# Side-chain requirements of a minibinder for a MoaD/ThiS family protein

The target was a MoaD/ThiS family protein from Micrococcales.

Target sequence: MSAEPAARQDAAVVTVRYWAGARAAAGVVEEVVEFPIMAGEARLPTVGDVLTEVSARHTGLGAVLSVCALLVDGHRVEPGDPAPVGEVLEVLPPFAGG

Starting minibinder sequence: PLSLAEKKREKKELKKQIKEFEKEVKEFSKKVAAVNVSPKKLKFFKDAEEFFKEMLDFFKNRDSVSLLQTLEMVKIGFQGIAAVEAQ

Here is the predicted structure of the unmutated complex.
């Protein structure tokens, strides 16, 4: 049983779900970000790494993300926090119409 | 960490706050449907309506007590817009 923990996590996977204006900026309701888990490479992904990846995928999303509340299971998270592997990162923007 | 009794009270308060927010958003929607304003001002109210309906959907599907503060912040923003911009 202890012989297979690495096989269960060959990639760090985070689901990013967008709401309101963040969804419009991303062009999708949600998407998956994967980070390979490499032997000998010790740097763990952060929330900031997830944001960098999705910002690269969608022109203009980065500016929107800079003002959004980021939540995992209802708890606020910050870019410096560990990436929420196996969970959903919820992106809640403020109202930007005014 | 919260005790079981404290979690119960916080979940009851969250449900109450969500229900109140739902009622307020419904009233705002009625006002937006009845407005007769410029196209630019109408777009602002329609965008606000859509935004707060999405926030309501986000909260209605959750029971995490850590959301009370986030909900309070969203409700304050909503009340400012609903009280001033809708006619």

All structures and outcomes described here were computed by structure prediction, and no binding was measured.

## The binder's second and third helices and their connecting loop

The first trial made the substitution Phe51Thr in the binder's second helix, where the phenylalanine lay against the target's Ala20, Pro93, Pro94 and Phe95. The variant ranked worse than the starting design, which remained the baseline. It could not be placed reliably on the target, probably because a short, polar threonine cannot span the nonpolar surface covered by an aromatic ring.

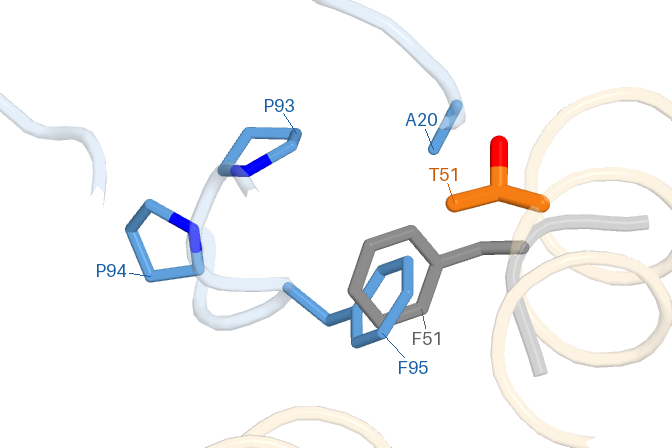
Binder substitution Phe51Thr, with the old side chain in gray, the new one in orange and target residues Ala20, Pro93, Pro94 and Phe95 in blue. The close-ups each come from a single predicted structure, whose polar contacts are dashed; the description keeps to bonds found in a majority of the models.

In the second trial, Leu67Asn replaced a leucine of the third helix that rested on the target's Gly74. This gave a predicted loss and an uncertain binding mode. Glycine leaves its backbone accessible, and leucine may cover it more favorably than an amide that is costly to remove from water.

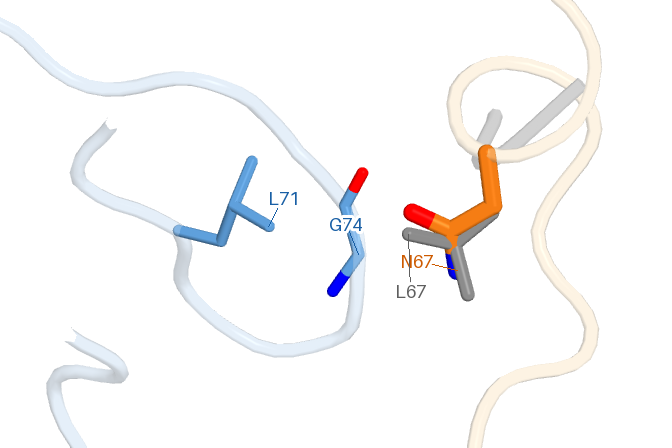
Binder substitution Leu67Asn beside target residues Leu71 and Gly74.

The third trial, Thr70Trp, concerned a residue of the same helix that only grazed the target's Leu71 and Leu92. The design ranked worse, and no dependable complex emerged. Although threonine made little contact, the space around it may have been too narrow for an indole ring.

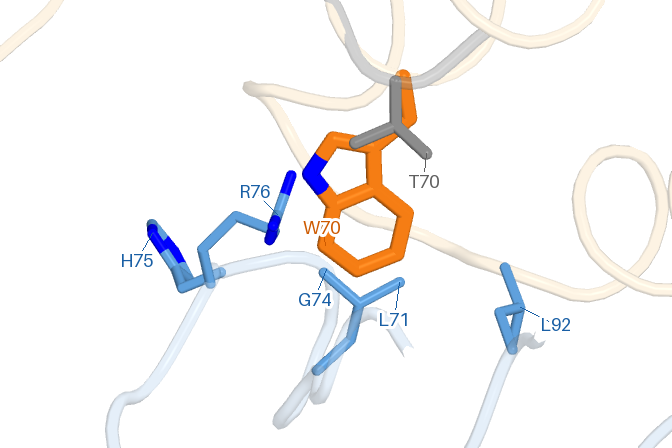
Binder substitution Thr70Trp with target residues Leu71, Gly74, His75, Arg76 and Leu92.

Arg62, in the binder's connecting loop, formed a salt bridge with the target's Glu90 while lying near the similarly charged Arg17. The fourth trial introduced Arg62Tyr, and a predicted loss followed. The variant's position on the target was unresolved. Tyrosine could not supply the salt bridge, whose removal may have outweighed any relief of repulsion.

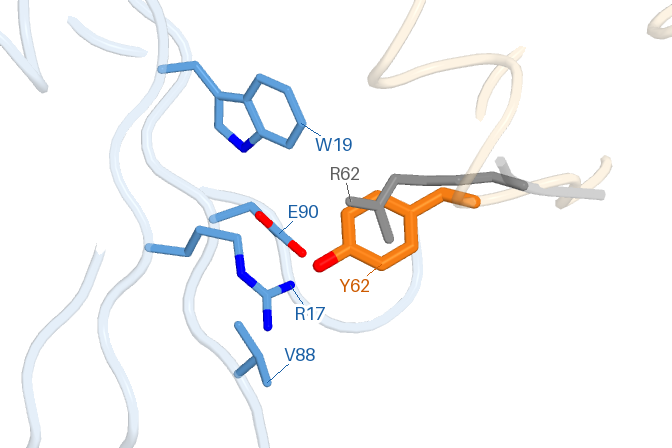
Binder substitution Arg62Tyr with target residues Arg17, Trp19, Val88 and Glu90.

The fifth trial returned to the leucine over the target's Gly74 with Leu67Val. It ranked worse and yielded no trustworthy arrangement of the two chains. Valine is nonpolar but shorter, and less favorable in a helix. Together with the asparagine result, this suggested that both the shape and the hydrophobicity of leucine mattered.

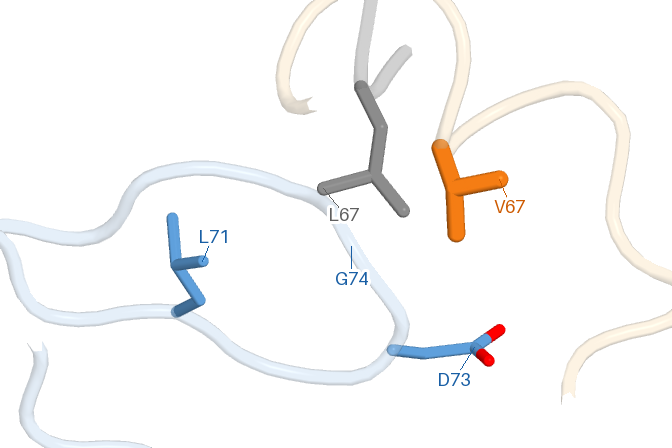
Binder substitution Leu67Val beside target residues Leu71, Asp73 and Gly74.

## The surface around the target's Trp19 and Leu92

In the sixth trial, Phe58Met exchanged a ring on the binder's second helix that contacted the target's Trp19, Leu71, Glu90 and Leu92. The outcome was a predicted loss, with the docking left uncertain. Methionine is also hydrophobic, but its flexible chain probably reproduced the broad, rigid face of phenylalanine poorly.

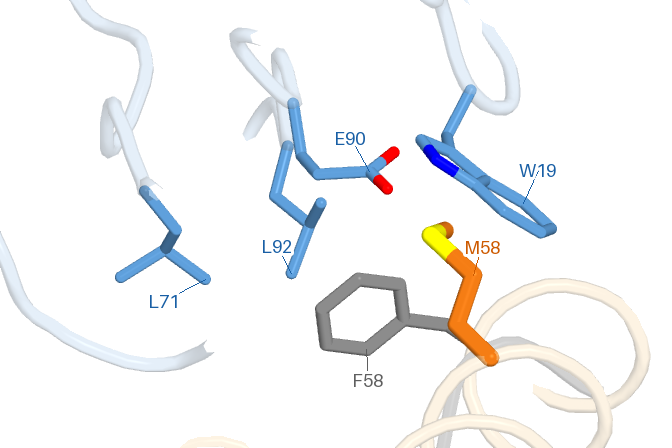
Binder substitution Phe58Met among target residues Trp19, Leu71, Glu90 and Leu92.

The seventh trial tested Glu54Thr, one helical turn away, where the glutamate touched the target's Ala20 and formed a salt bridge with Arg23. This variant ranked worse and lacked a well-defined complex. Threonine has neither the charge nor the reach of glutamate, so loss of the ion pair was a plausible cause.

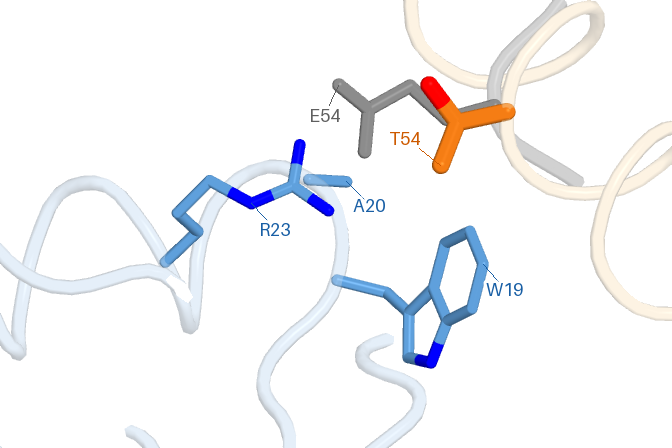
Binder substitution Glu54Thr near target residues Trp19, Ala20 and Arg23.

Val74, on the binder's third helix, had no persistent contact with the target. The eighth trial replaced it through Val74Phe, producing a predicted gain and a new baseline. Phe74 reached the target's Leu92, while the binder's Glu54 and Met55 both gained contact with Trp19. The larger ring probably filled space that valine had left empty, and may have helped the neighboring helix settle against the target.

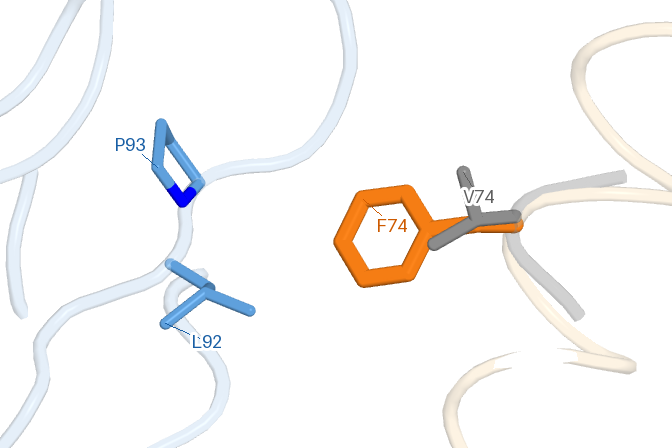
Binder substitution Val74Phe beside target residues Leu92 and Pro93.

The ninth trial combined Ala48Ile and Thr70Phe on the Phe74 baseline. Ala48, in the second helix, lay against the target's Phe95, and Thr70 brushed Leu71. The pair ranked far worse, with no reliable placement on the target. Both substitutions added bulk and either could have caused crowding, but their effects could not be separated.

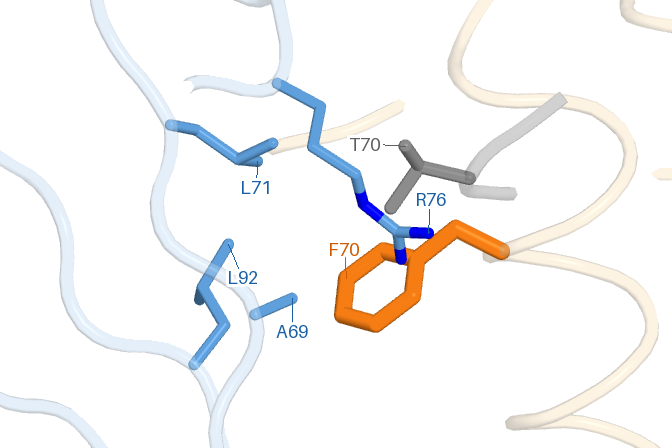
Binder substitution Thr70Phe with target residues Ala69, Leu71, Arg76 and Leu92.

In the tenth trial, Arg62Lys altered the loop residue that paired with the target's Glu90 close to Arg17. The result was a predicted loss. Lys62 retained the salt bridge and was no longer close to Arg17, so the contacts did not explain the ranking. Since neither tyrosine nor lysine matched arginine, its broad guanidinium group may have offered something beyond charge alone.

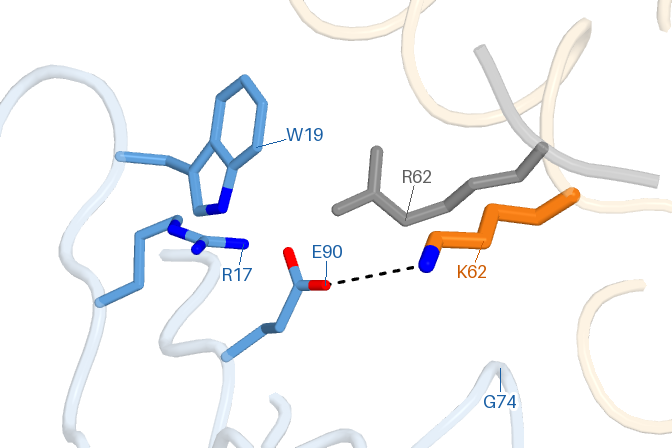
Binder substitution Arg62Lys with target residues Arg17, Trp19, Gly74 and Glu90.

The eleventh trial, Phe58Trp, enlarged the ring lying among the target's Trp19, Leu71, Glu90 and Leu92. A large predicted loss resulted, and the binding mode became doubtful. With both a flexible chain and a larger ring disfavored, this site appeared to select for the particular size and shape of phenylalanine.

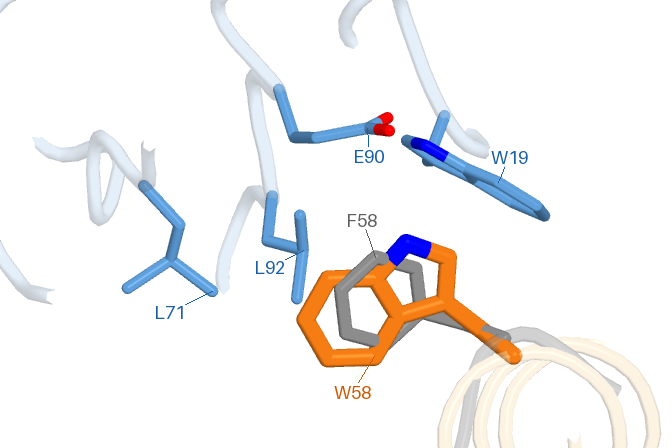
Binder substitution Phe58Trp among target residues Trp19, Leu71, Glu90 and Leu92.

## The target's segment from Pro93 to Gly97

The twelfth trial made Phe51Leu at the binder position facing the target's Ala20, Pro93, Pro94 and Phe95. It ranked far worse, and the chains had no convincing fit. Hydrophobicity alone thus seemed insufficient. Proline rings often stack favorably against aromatic faces, an interaction that leucine cannot provide.

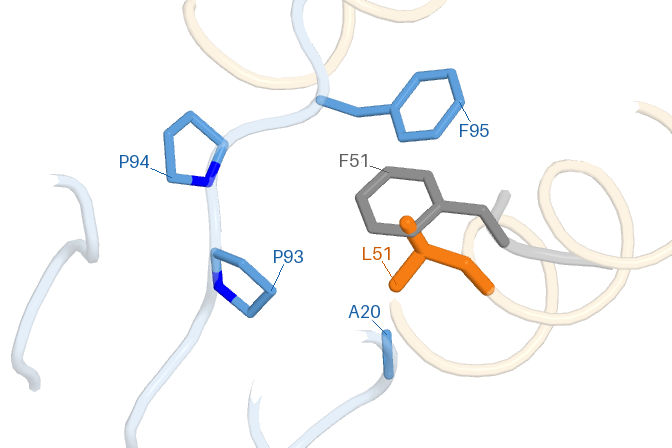
Binder substitution Phe51Leu facing target residues Ala20, Pro93, Pro94 and Phe95.

Phe51Ser, in the thirteenth trial, put a small hydroxyl-bearing residue in place of the same ring and its nonpolar contacts. The predicted loss was large, again without a dependable complex. Serine probably left most of the proline-rich surface uncovered, in keeping with the threonine and leucine results.

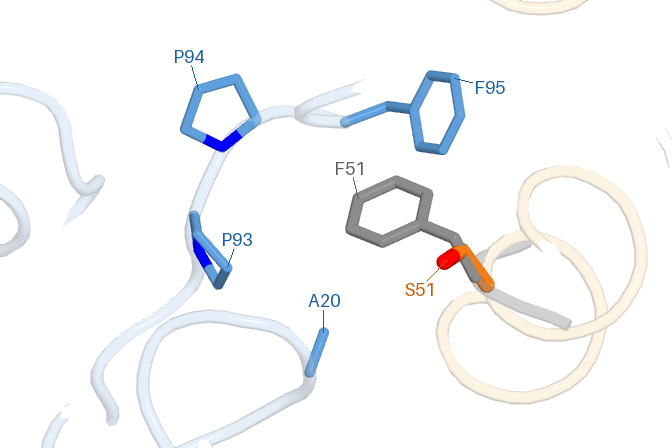
Binder substitution Phe51Ser facing target residues Ala20, Pro93, Pro94 and Phe95.

The fourteenth trial introduced Ala48Tyr where the binder's methyl group met the target's Phe95. The design ranked far worse and could not be positioned with confidence. Alanine may have allowed a close approach that tyrosine obstructed. This agreed with the earlier variant containing Ile48, although that variant had carried a second substitution.

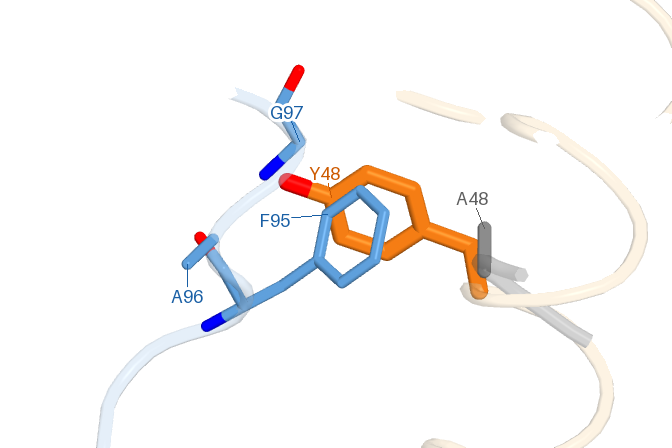
Binder substitution Ala48Tyr beside target residues Phe95, Ala96 and Gly97.

The fifteenth trial paired Met73Arg with Gly77Gln in the binder's third helix. Met73 made only marginal contact with the target's Arg76, and Gly77 made no consistent contact. Together they ranked better, and both were carried into the baseline alongside Phe74. Gln77 lay against the target's Phe95 and formed a hydrogen bond to its backbone, whereas Arg73 brought a positive charge near Arg76. The new glutamine contacts, perhaps aided by replacing a flexible glycine within a helix, offered the more obvious explanation. Neither substitution was tested alone, however, so neither could be assigned the gain.

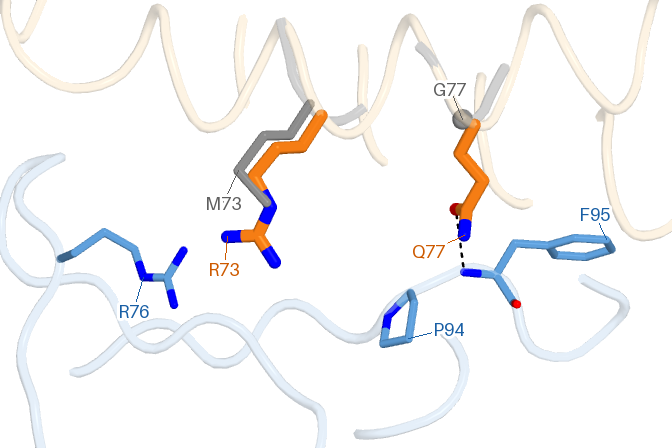
Binder substitutions Gly77Gln and Met73Arg with target residues Arg76, Pro94 and Phe95.

The sixteenth trial repeated Phe51Thr on this baseline, in which Phe51 still touched the target's Ala20, Pro93, Pro94 and Phe95. This time the predicted loss was large, and the placement was once more unreliable. The contacts added by the third helix apparently could not compensate for removing the ring.

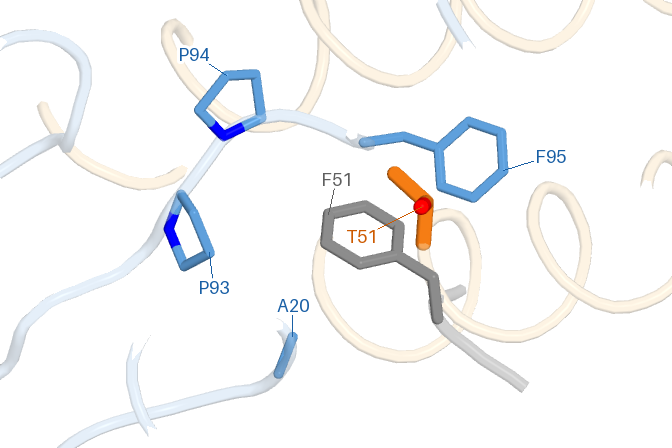
Binder substitution Phe51Thr with target residues Ala20, Pro93, Pro94 and Phe95.

## Polar contacts at the target's His75 and Arg23

In the seventeenth trial, Ser66Ala changed a residue near the start of the binder's third helix. The serine rested against the target's His75 and formed hydrogen bonds with that residue and with the backbone of Gly74. The variant ranked better and became the baseline. Ala66 made neither hydrogen bond but sat against both Gly74 and His75. Those bonds may have offered little advantage over bonds to water, while alanine preserved the close fit and generally favors helix formation.

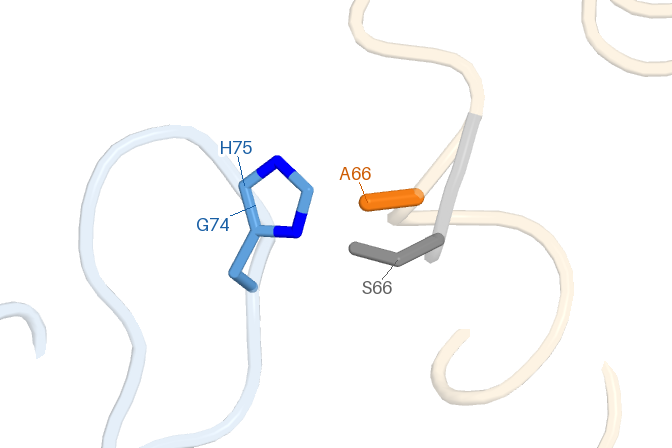
Binder substitution Ser66Ala beside target residues Gly74 and His75.

The eighteenth trial made Glu54Gln. In the baseline, this glutamate touched the target's Trp19 and Ala20, formed a hydrogen bond to the Ala20 backbone and paired with Arg23. The substitution brought a large predicted loss and was not retained. Gln54 kept both interactions with Ala20 but lost the salt bridge and the Trp19 contact. Because glutamine is nearly the same shape as glutamate, this result, like that for threonine, pointed to the importance of the negative charge.

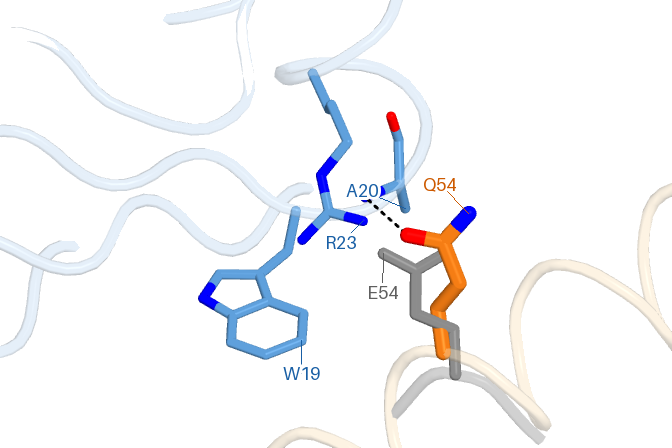
Binder substitution Glu54Gln near target residues Trp19, Ala20 and Arg23.

## The complete interface

The best design came from the seventeenth trial and carried Ser66Ala, Met73Arg, Val74Phe and Gly77Gln, all in the third helix. It ranked far better than the starting design, and its interface was predicted with confidence.

Final minibinder sequence: PLSLAEKKREKKELKKQIKEFEKEVKEFSKKVAAVNVSPKKLKFFKDAEEFFKEMLDFFKNRDSVALLQTLERFKIQFQGIAAVEAQ

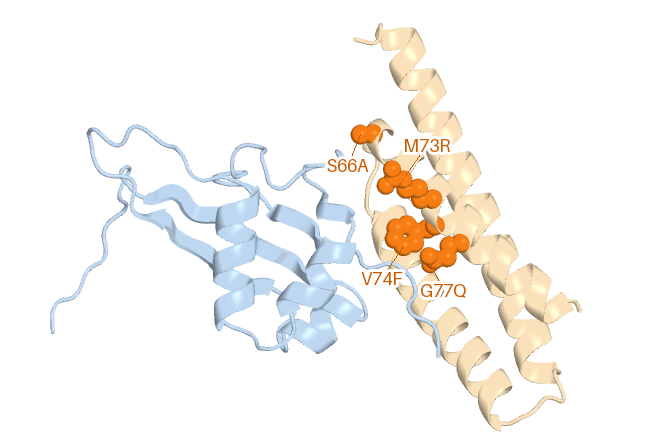
The whole final complex, with the target in pale blue, the binder in pale orange and side chains that differ from the start as orange spheres.

The predictions favored a binder that covered the target's nonpolar surface with closely fitting aromatic rings. Phenylalanine was preferred at binder position 51, against the target's Ala20 and Pro93 to Phe95, and at position 58, among Trp19, Leu71, Glu90 and Leu92. A further phenylalanine at position 74 extended coverage of Leu92. The target's Phe95 was also contacted by the binder's Phe44, Asp47, Ala48, Phe52, Gln77 and Ile81, although of these only position 48 was varied alone.

Around this core, the predictions favored glutamate at binder position 54 opposite the target's Arg23, and arginine at position 62 opposite Glu90. At the target's Gly74 and His75 loop, they preferred nonpolar contact from the binder's Ala66 and Leu67, while the untested Ser64 supplied a hydrogen bond to the backbone of the target's Asp73. The binder's Arg73 and Gln77 were supported only as a pair.

The changes to avoid, according to these predictions, were smaller nonaromatic residues at binder position 51, methionine or tryptophan at 58, loss of the charge at 54, lysine or tyrosine at 62, and asparagine or valine at 67. Large rings were also disfavored at 48 and 70, where small side chains appeared to let the binder sit close to the target.